Student: How does a binder grip a site where oily and aromatic side chains lie among charged ones? The target is an excisionase family DNA-binding protein from Geodermatophilaceae, and the binder is a nanobody.

Target: MTTRATQGPDVGRSPLLTVAQAGEYLGTGERFIRRLITERRIAYVKVGKYVRLERSTLDTFVDAGRVHSQR

Starting nanobody: EVQLVESGGGTVQPGGSLRLSCEVSGTGFGIFRMGWDRQAPGKQRELVATILSSGSITYADSVKGRFAISRDKDKNTVYLEMNNLKPEDTAVYYCDVDVIDLDYFRVIRSWGQGTQVTVSS

Modelled complex:
Amino acid sequence: MTTRATQGPDVGRSPLLTVAQAGEYLGTGERFIRRLITERRIAYVKVGKYVRLERSTLDTFVDAGRVHSQR
Amino acid sequence: EVQLVESGGGTVQPGGSLRLSCEVSGTGFGIFRMGWDRQAPGKQRELVATILSSGSITYADSVKGRFAISRDKDKNTVYLEMNNLKPEDTAVYYCDVDVIDLDYFRVIRSWGQGTQVTVSS
Repeated sequence: MTTRATQGPDVGRSPLLTVAQAGEYLGTGERFIRRLITERRIAYVKVGKYVRLERSTLDTFVDAGRVHSQR
Repeated sequence: EVQLVESGGGTVQPGGSLRLSCEVSGTGFGIFRMGWDRQAPGKQRELVATILSSGSITYADSVKGRFAISRDKDKNTVYLEMNNLKPEDTAVYYCDVDVIDLDYFRVIRSWGQGTQVTVSS
């Protein structure tokens, strides 16, 4: 079981998102998020049985996944 | 593969208004970011407005209060309402999107062909 801290000590840090909210945030839907988790492509936090994702982690995923493309 | 169809450009007098539209079509992707860039002759392309899938909106300082970006998630369409247009707004406006390839975990940025906006007295 892999976990990260669910929140830092400071106010204003990235909110924790449900899988559904993360799917909405990326515009992909939650099935895509579950696949990322299953394939160990994104960090997440467990609170009991429930999975949460930091918005900042989703931003990092997007930045790391960018492909330089020509028009 | 992503396809972008822009419309709504034209010529107006200072103080006038235009509404740009961009429809994003295709399969196999999620849309993370939609927005508009512009490029005037002899200048670098600059970001005008962006709307994220979350609804978060960003504007360039030069257009704040005059331009409004919005989207229709059902149509995968982004709009730019341009009001109180000024000569310095004259440029080619490009639809600019980030999509996430659902099969390969890649983020692809695409631009449209552009639509001309001309503000002249």

Tutor: It has to cover nonpolar surface without burying charges that lack partners. All structures and outcomes here are computational predictions of the interface, not measurements. Numbering runs sequentially along each chain, not by an antibody scheme.

Student: What does F105D, in the binder's CDR3 loop, do?

Tutor: Predicted binding is reduced. F105 lies against target F32, R35, L36, E39, R41 and F61. The mutant cannot be placed reliably, but aspartate probably sacrifices more nonpolar contact than the nearby arginines can repay.

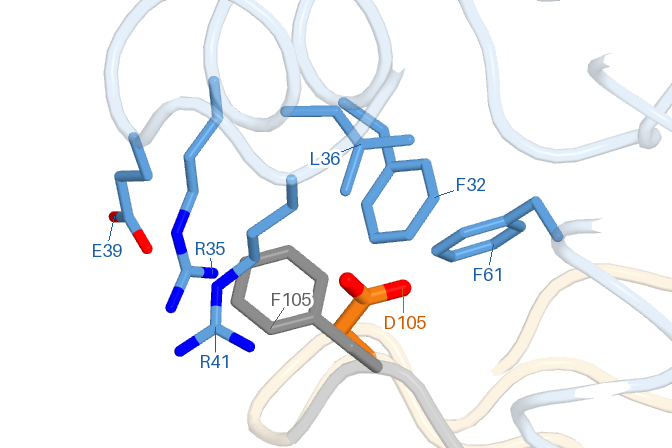
F105D overlaid on the earlier pose by target F32, R35, L36 and F61, with the old side chain gray, the new orange and target residues blue. Here and below, any dashes link polar atoms that lie close in one sampled model; a bond that most other predictions lack is treated as absent in the text.

Student: And I31L in CDR1, S53G in CDR2, and V107I and R109E in CDR3?

Tutor: Together they underperform in silico. Originally, I31 grazes the target, S53 hydrogen-bonds to its backbone, V107 rests on target V62, G65 and R66, and R109 has no steady partner. With four swaps and an uncertain pose, none can be singled out.

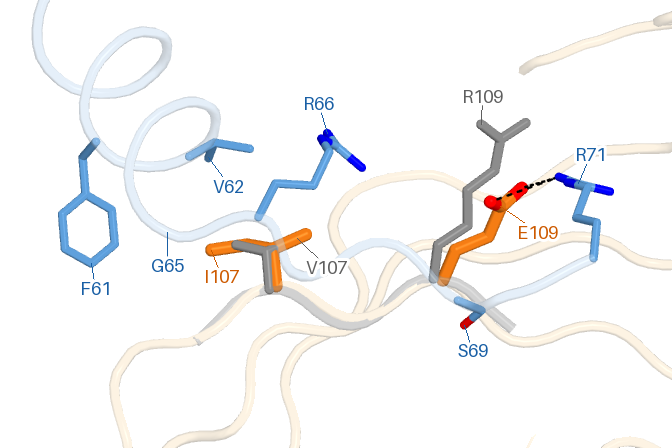
V107I and R109E with target V62, G65, R66 and R71.

Student: What about G30Q and F32V in CDR1, with S53R and S54D in CDR2?

Tutor: The modelled interaction gets much weaker, with no dependable pose. Binder F32 covers target Y25, L26 and V62, while S54 meets that same Y25. Losing the ring or crowding the backbone beside positions 30 and 53 could each contribute.

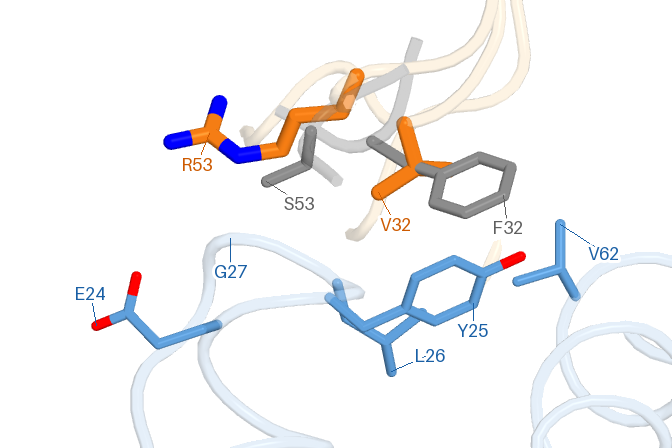
S53R and F32V with target E24, Y25, L26, G27 and V62.

Student: How does G30S fare alone?

Tutor: It is predicted to be deleterious. Binder G30 just brushes the target loop at G27 and T28. The mutant's placement is unclear, but there may be little room for a side chain, or CDR1 may need glycine's backbone freedom.

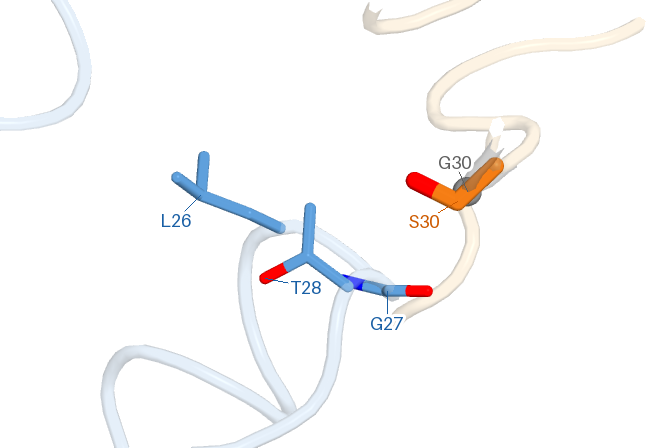
G30S beside target L26, G27 and T28.

Student: And S53I?

Tutor: Predicted binding is greatly reduced. Serine's hydroxyl hydrogen-bonds to the backbone of target E24 and G27. Branched isoleucine is plausibly too bulky for such close quarters, though no reliable pose confirms a clash.

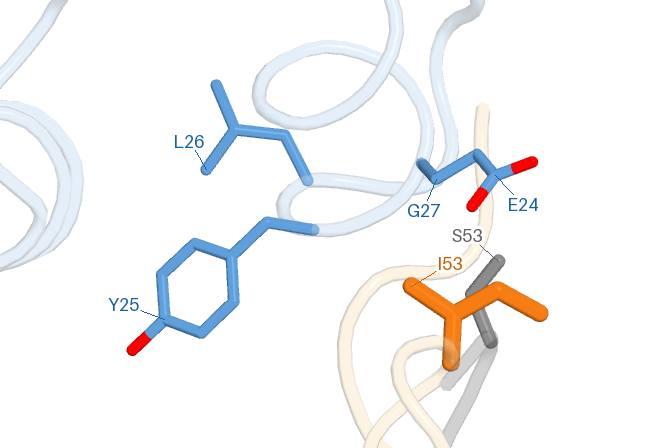
S53I beside target E24, Y25, L26 and G27.

Student: What happens with F32R on the binder?

Tutor: The modelled interaction gets weaker, and its geometry becomes uncertain. Phenylalanine suits the nonpolar patch of target Y25, L26 and V62, whereas arginine brings a charge that is probably costly to bury there.

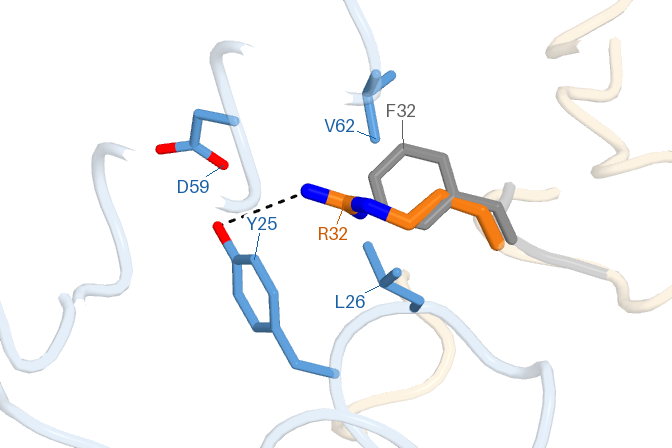
Binder F32R with target Y25, L26, D59 and V62.

Student: Suppose G30K comes with L102W, F105Y and R106Q in CDR3?

Tutor: That mutant underperforms badly in silico and has no trustworthy pose. L102 and F105 both lean on target F32, and R106 touches target V67. Larger rings might crowd that surface, but the loss of binder G30 could also be responsible.

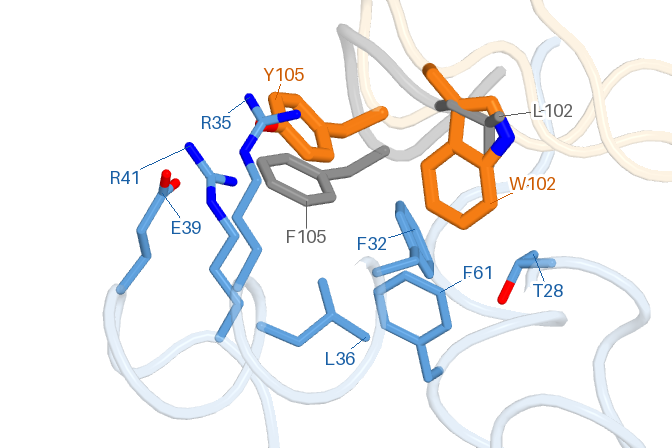
F105Y and L102W overlaid on the earlier pose, by target T28, F32, R35 and F61.

Student: What about I108M, further along CDR3?

Tutor: Predicted binding is essentially unchanged. Isoleucine has no lasting contact, while methionine reaches target V67. That extra touch apparently adds little, and the starting sequence remains the working design.

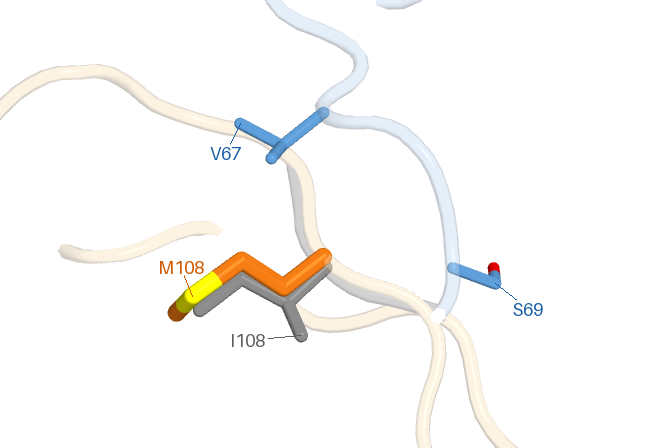
I108M with target V67 and S69.

Student: And L102S?

Tutor: It is predicted to be strongly deleterious. Leucine sits against target T28 and F32, and its backbone hydrogen-bonds to target R35. The new arrangement is unresolved, but serine has the same backbone, so lost nonpolar bulk is the likelier cause.

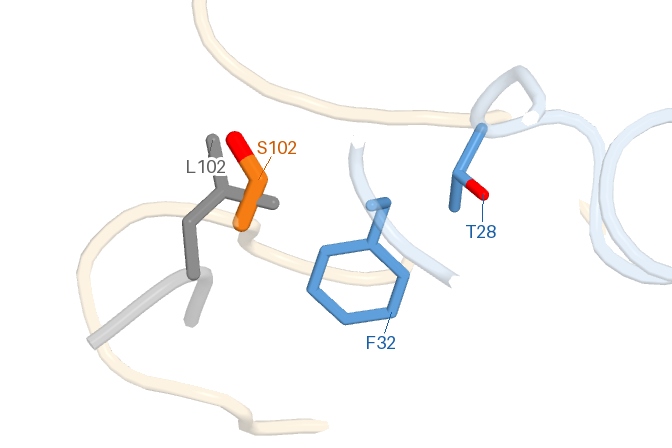
L102S beside target T28 and F32.

Student: What does V107M do?

Tutor: Predicted binding is reduced. Valine nestles against target V62, G65 and R66, with backbone hydrogen bonds to the backbone of G65 and V67. Long, flexible methionine may support that strand-like pairing less well than a beta-branched residue, although the mutant's pose is doubtful.

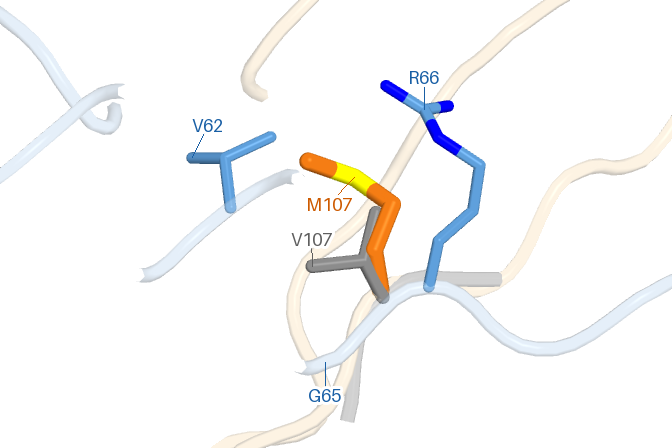
V107M with target V62, G65 and R66.

Student: How about D98E, in CDR3?

Tutor: Predicted binding is improved, and this becomes the working design. Both acids form a salt bridge with target R66, so glutamate's extra methylene may allow better geometry. The gain comes despite losses elsewhere: binder F105 leaves target E39, and target V67 loses its contact with R106 and its hydrogen bond with V107.

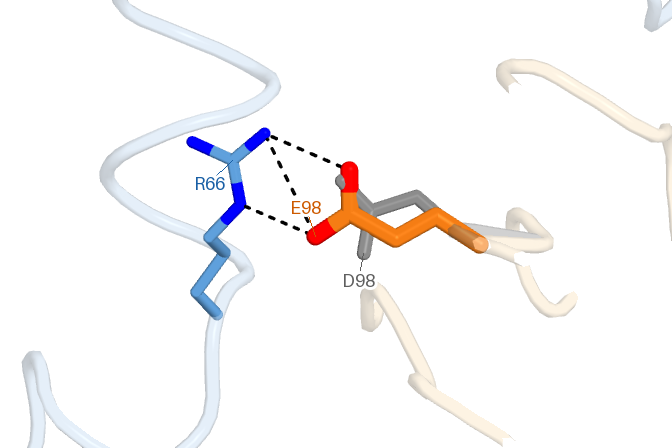
D98E beside target R66.

Student: And S53A on that background?

Tutor: It outperforms the working design in silico and is kept. The hydrogen bonds to target E24 and G27 disappear, and alanine only skims the stretch from E24 to G27. The contacts do not explain the gain; perhaps those bonds never repay the cost of stripping water from the hydroxyl. Alongside S53I, this suggests that smallness matters more than polarity here.

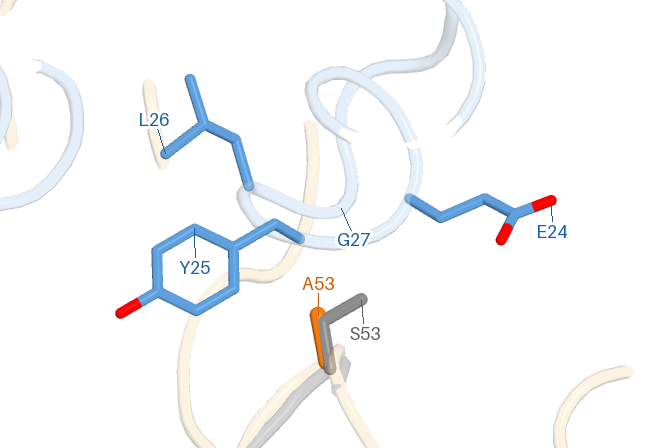
S53A beside target E24, Y25, L26 and G27.

Student: What about L102F, Y104R, F105I and R106V, all in CDR3?

Tutor: The modelled interaction gets stronger, and all four join the working design. F102 retains leucine's contacts with target T28, F32 and R35. I105 covers target F32, R35, L36 and R41 as its predecessor does, and regains F61. V106 settles against target V67, whereas R106 only grazes G65, and position 104 has no steady contact either way. A better nonpolar fit is plausible, but the credit belongs to the set.

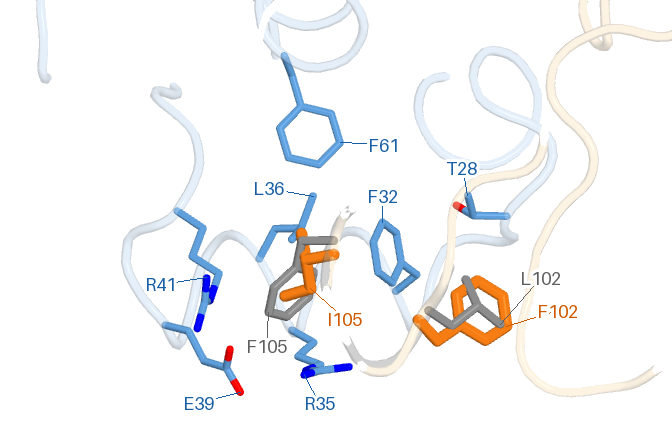
F105I and L102F with target T28, F32, R35, L36, R41 and F61.

Student: How does I100L, in the same loop, compare?

Tutor: It underperforms in silico, so I100 stays. Isoleucine contacts target L26, T28 and F32, while leucine keeps only the first two. The side chains are isomers, so the position of the branch seems to decide whether that ring is reached.

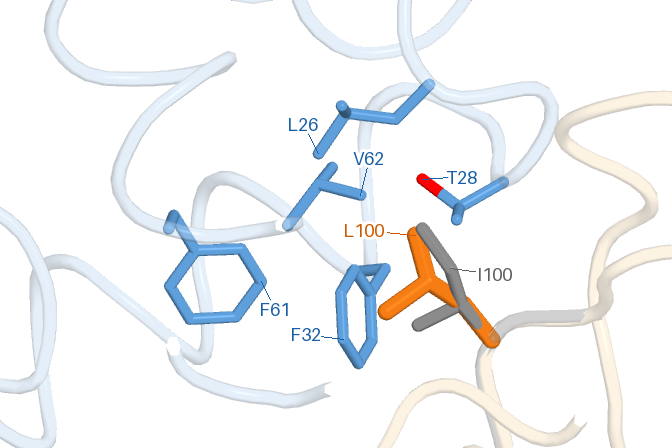
I100L with target L26, T28, F32, F61 and V62.

Student: And D103F, also in CDR3?

Tutor: It is predicted to be neutral and is not adopted. Either side chain makes only glancing contact with target R35. An aromatic ring presumably offers little without a surface to cover.

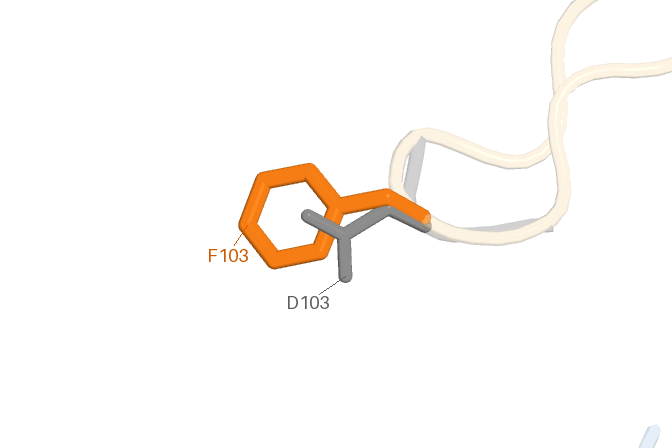
D103F, with no target residue near enough to be drawn.

Student: What does G30E do?

Tutor: Predicted binding is sharply reduced. Glycine's light contact with target G27 and T28 gives way to an ill-defined pose. Since even serine is unfavorable here, limited space or backbone strain seems likely, and charge may add to the cost.

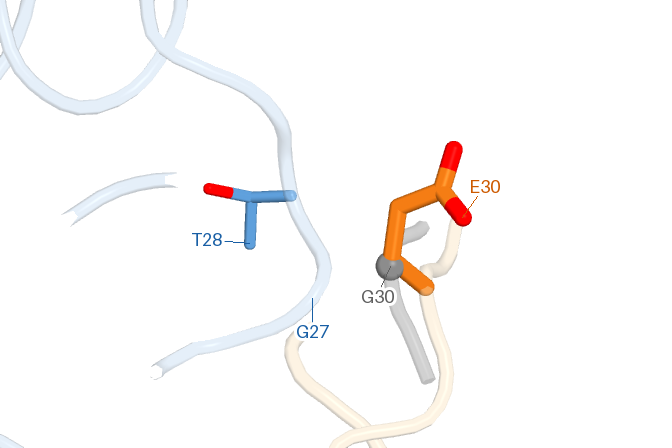
G30E beside target G27 and T28.

Student: And V107I by itself?

Tutor: Predicted binding is about unchanged, so valine stays. Isoleucine preserves the contacts with target V62, G65 and R66 and the backbone bonds to G65 and V67. That fits a preference for beta branching and suggests the earlier mutant containing V107I suffers from its other swaps, though the background differs.

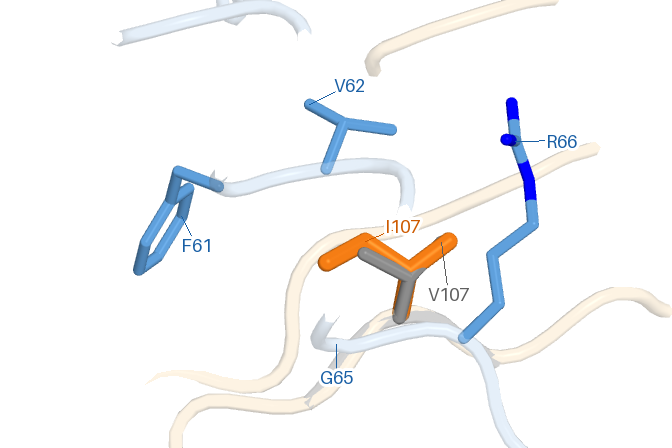
V107I with target F61, V62, G65 and R66.

Student: What about binder F32G, S54K, E98I and I100L together?

Tutor: The modelled interaction gets far weaker, and no convincing pose emerges. The swaps remove the ring lying on target L26 and V62, put lysine beside target Y25, and eliminate the acid paired with target R66. I100L is already unfavorable alone, but the other contributions cannot be separated.

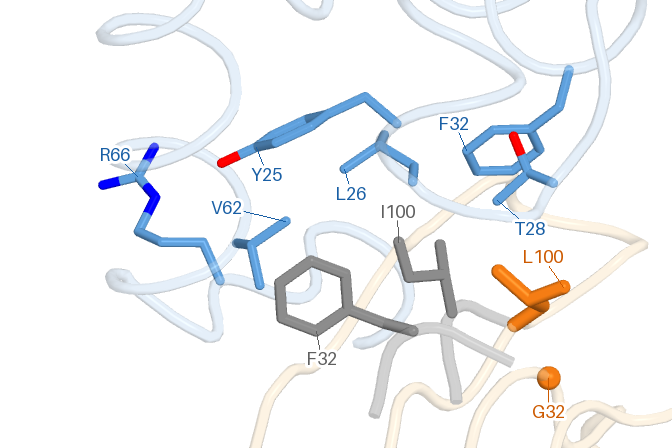
Binder I100L and F32G with target Y25, L26, T28, F32 and V62.

Student: Which design comes out best overall?

Tutor: The one carrying S53A, D98E, L102F, Y104R, F105I and R106V. It far outperforms the start in silico, and its interface is predicted with confidence.

Final nanobody: EVQLVESGGGTVQPGGSLRLSCEVSGTGFGIFRMGWDRQAPGKQRELVATILASGSITYADSVKGRFAISRDKDKNTVYLEMNNLKPEDTAVYYCDVEVIDFDRIVVIRSWGQGTQVTVSS

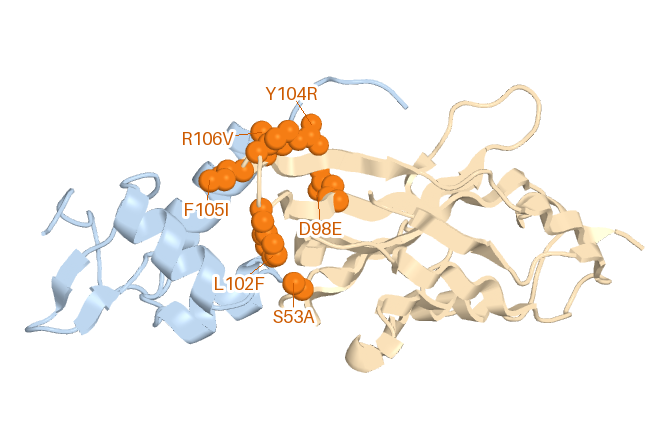
The final complex, with the target pale blue, the binder pale orange and side chains that differ from the start as orange spheres.

Student: So what does this target want from a binder?

Tutor: The predictions favor a closely fitted nonpolar surface, mostly from CDR3. Binder I100, F102 and I105 gather around target F32, binder F32 covers target L26 and V62, and V106 meets target V67. Valine or isoleucine suits position 107, whose backbone pairs with target G65 and V67, and glutamate at 98 supplies the salt bridge to target R66. Near target G27, where binder I31 makes a backbone hydrogen bond, they favor small residues: glycine at 30 and alanine at 53.

They disfavor side chains at 30, bulk at 53, arginine at 32, aspartate at 105 and serine at 102. Even leucine at 100 or methionine at 107 reduces predicted binding, so shape appears to matter as well as hydrophobicity, while the nonpolar swaps at the peripheral positions 103 and 108 bring no predicted gain.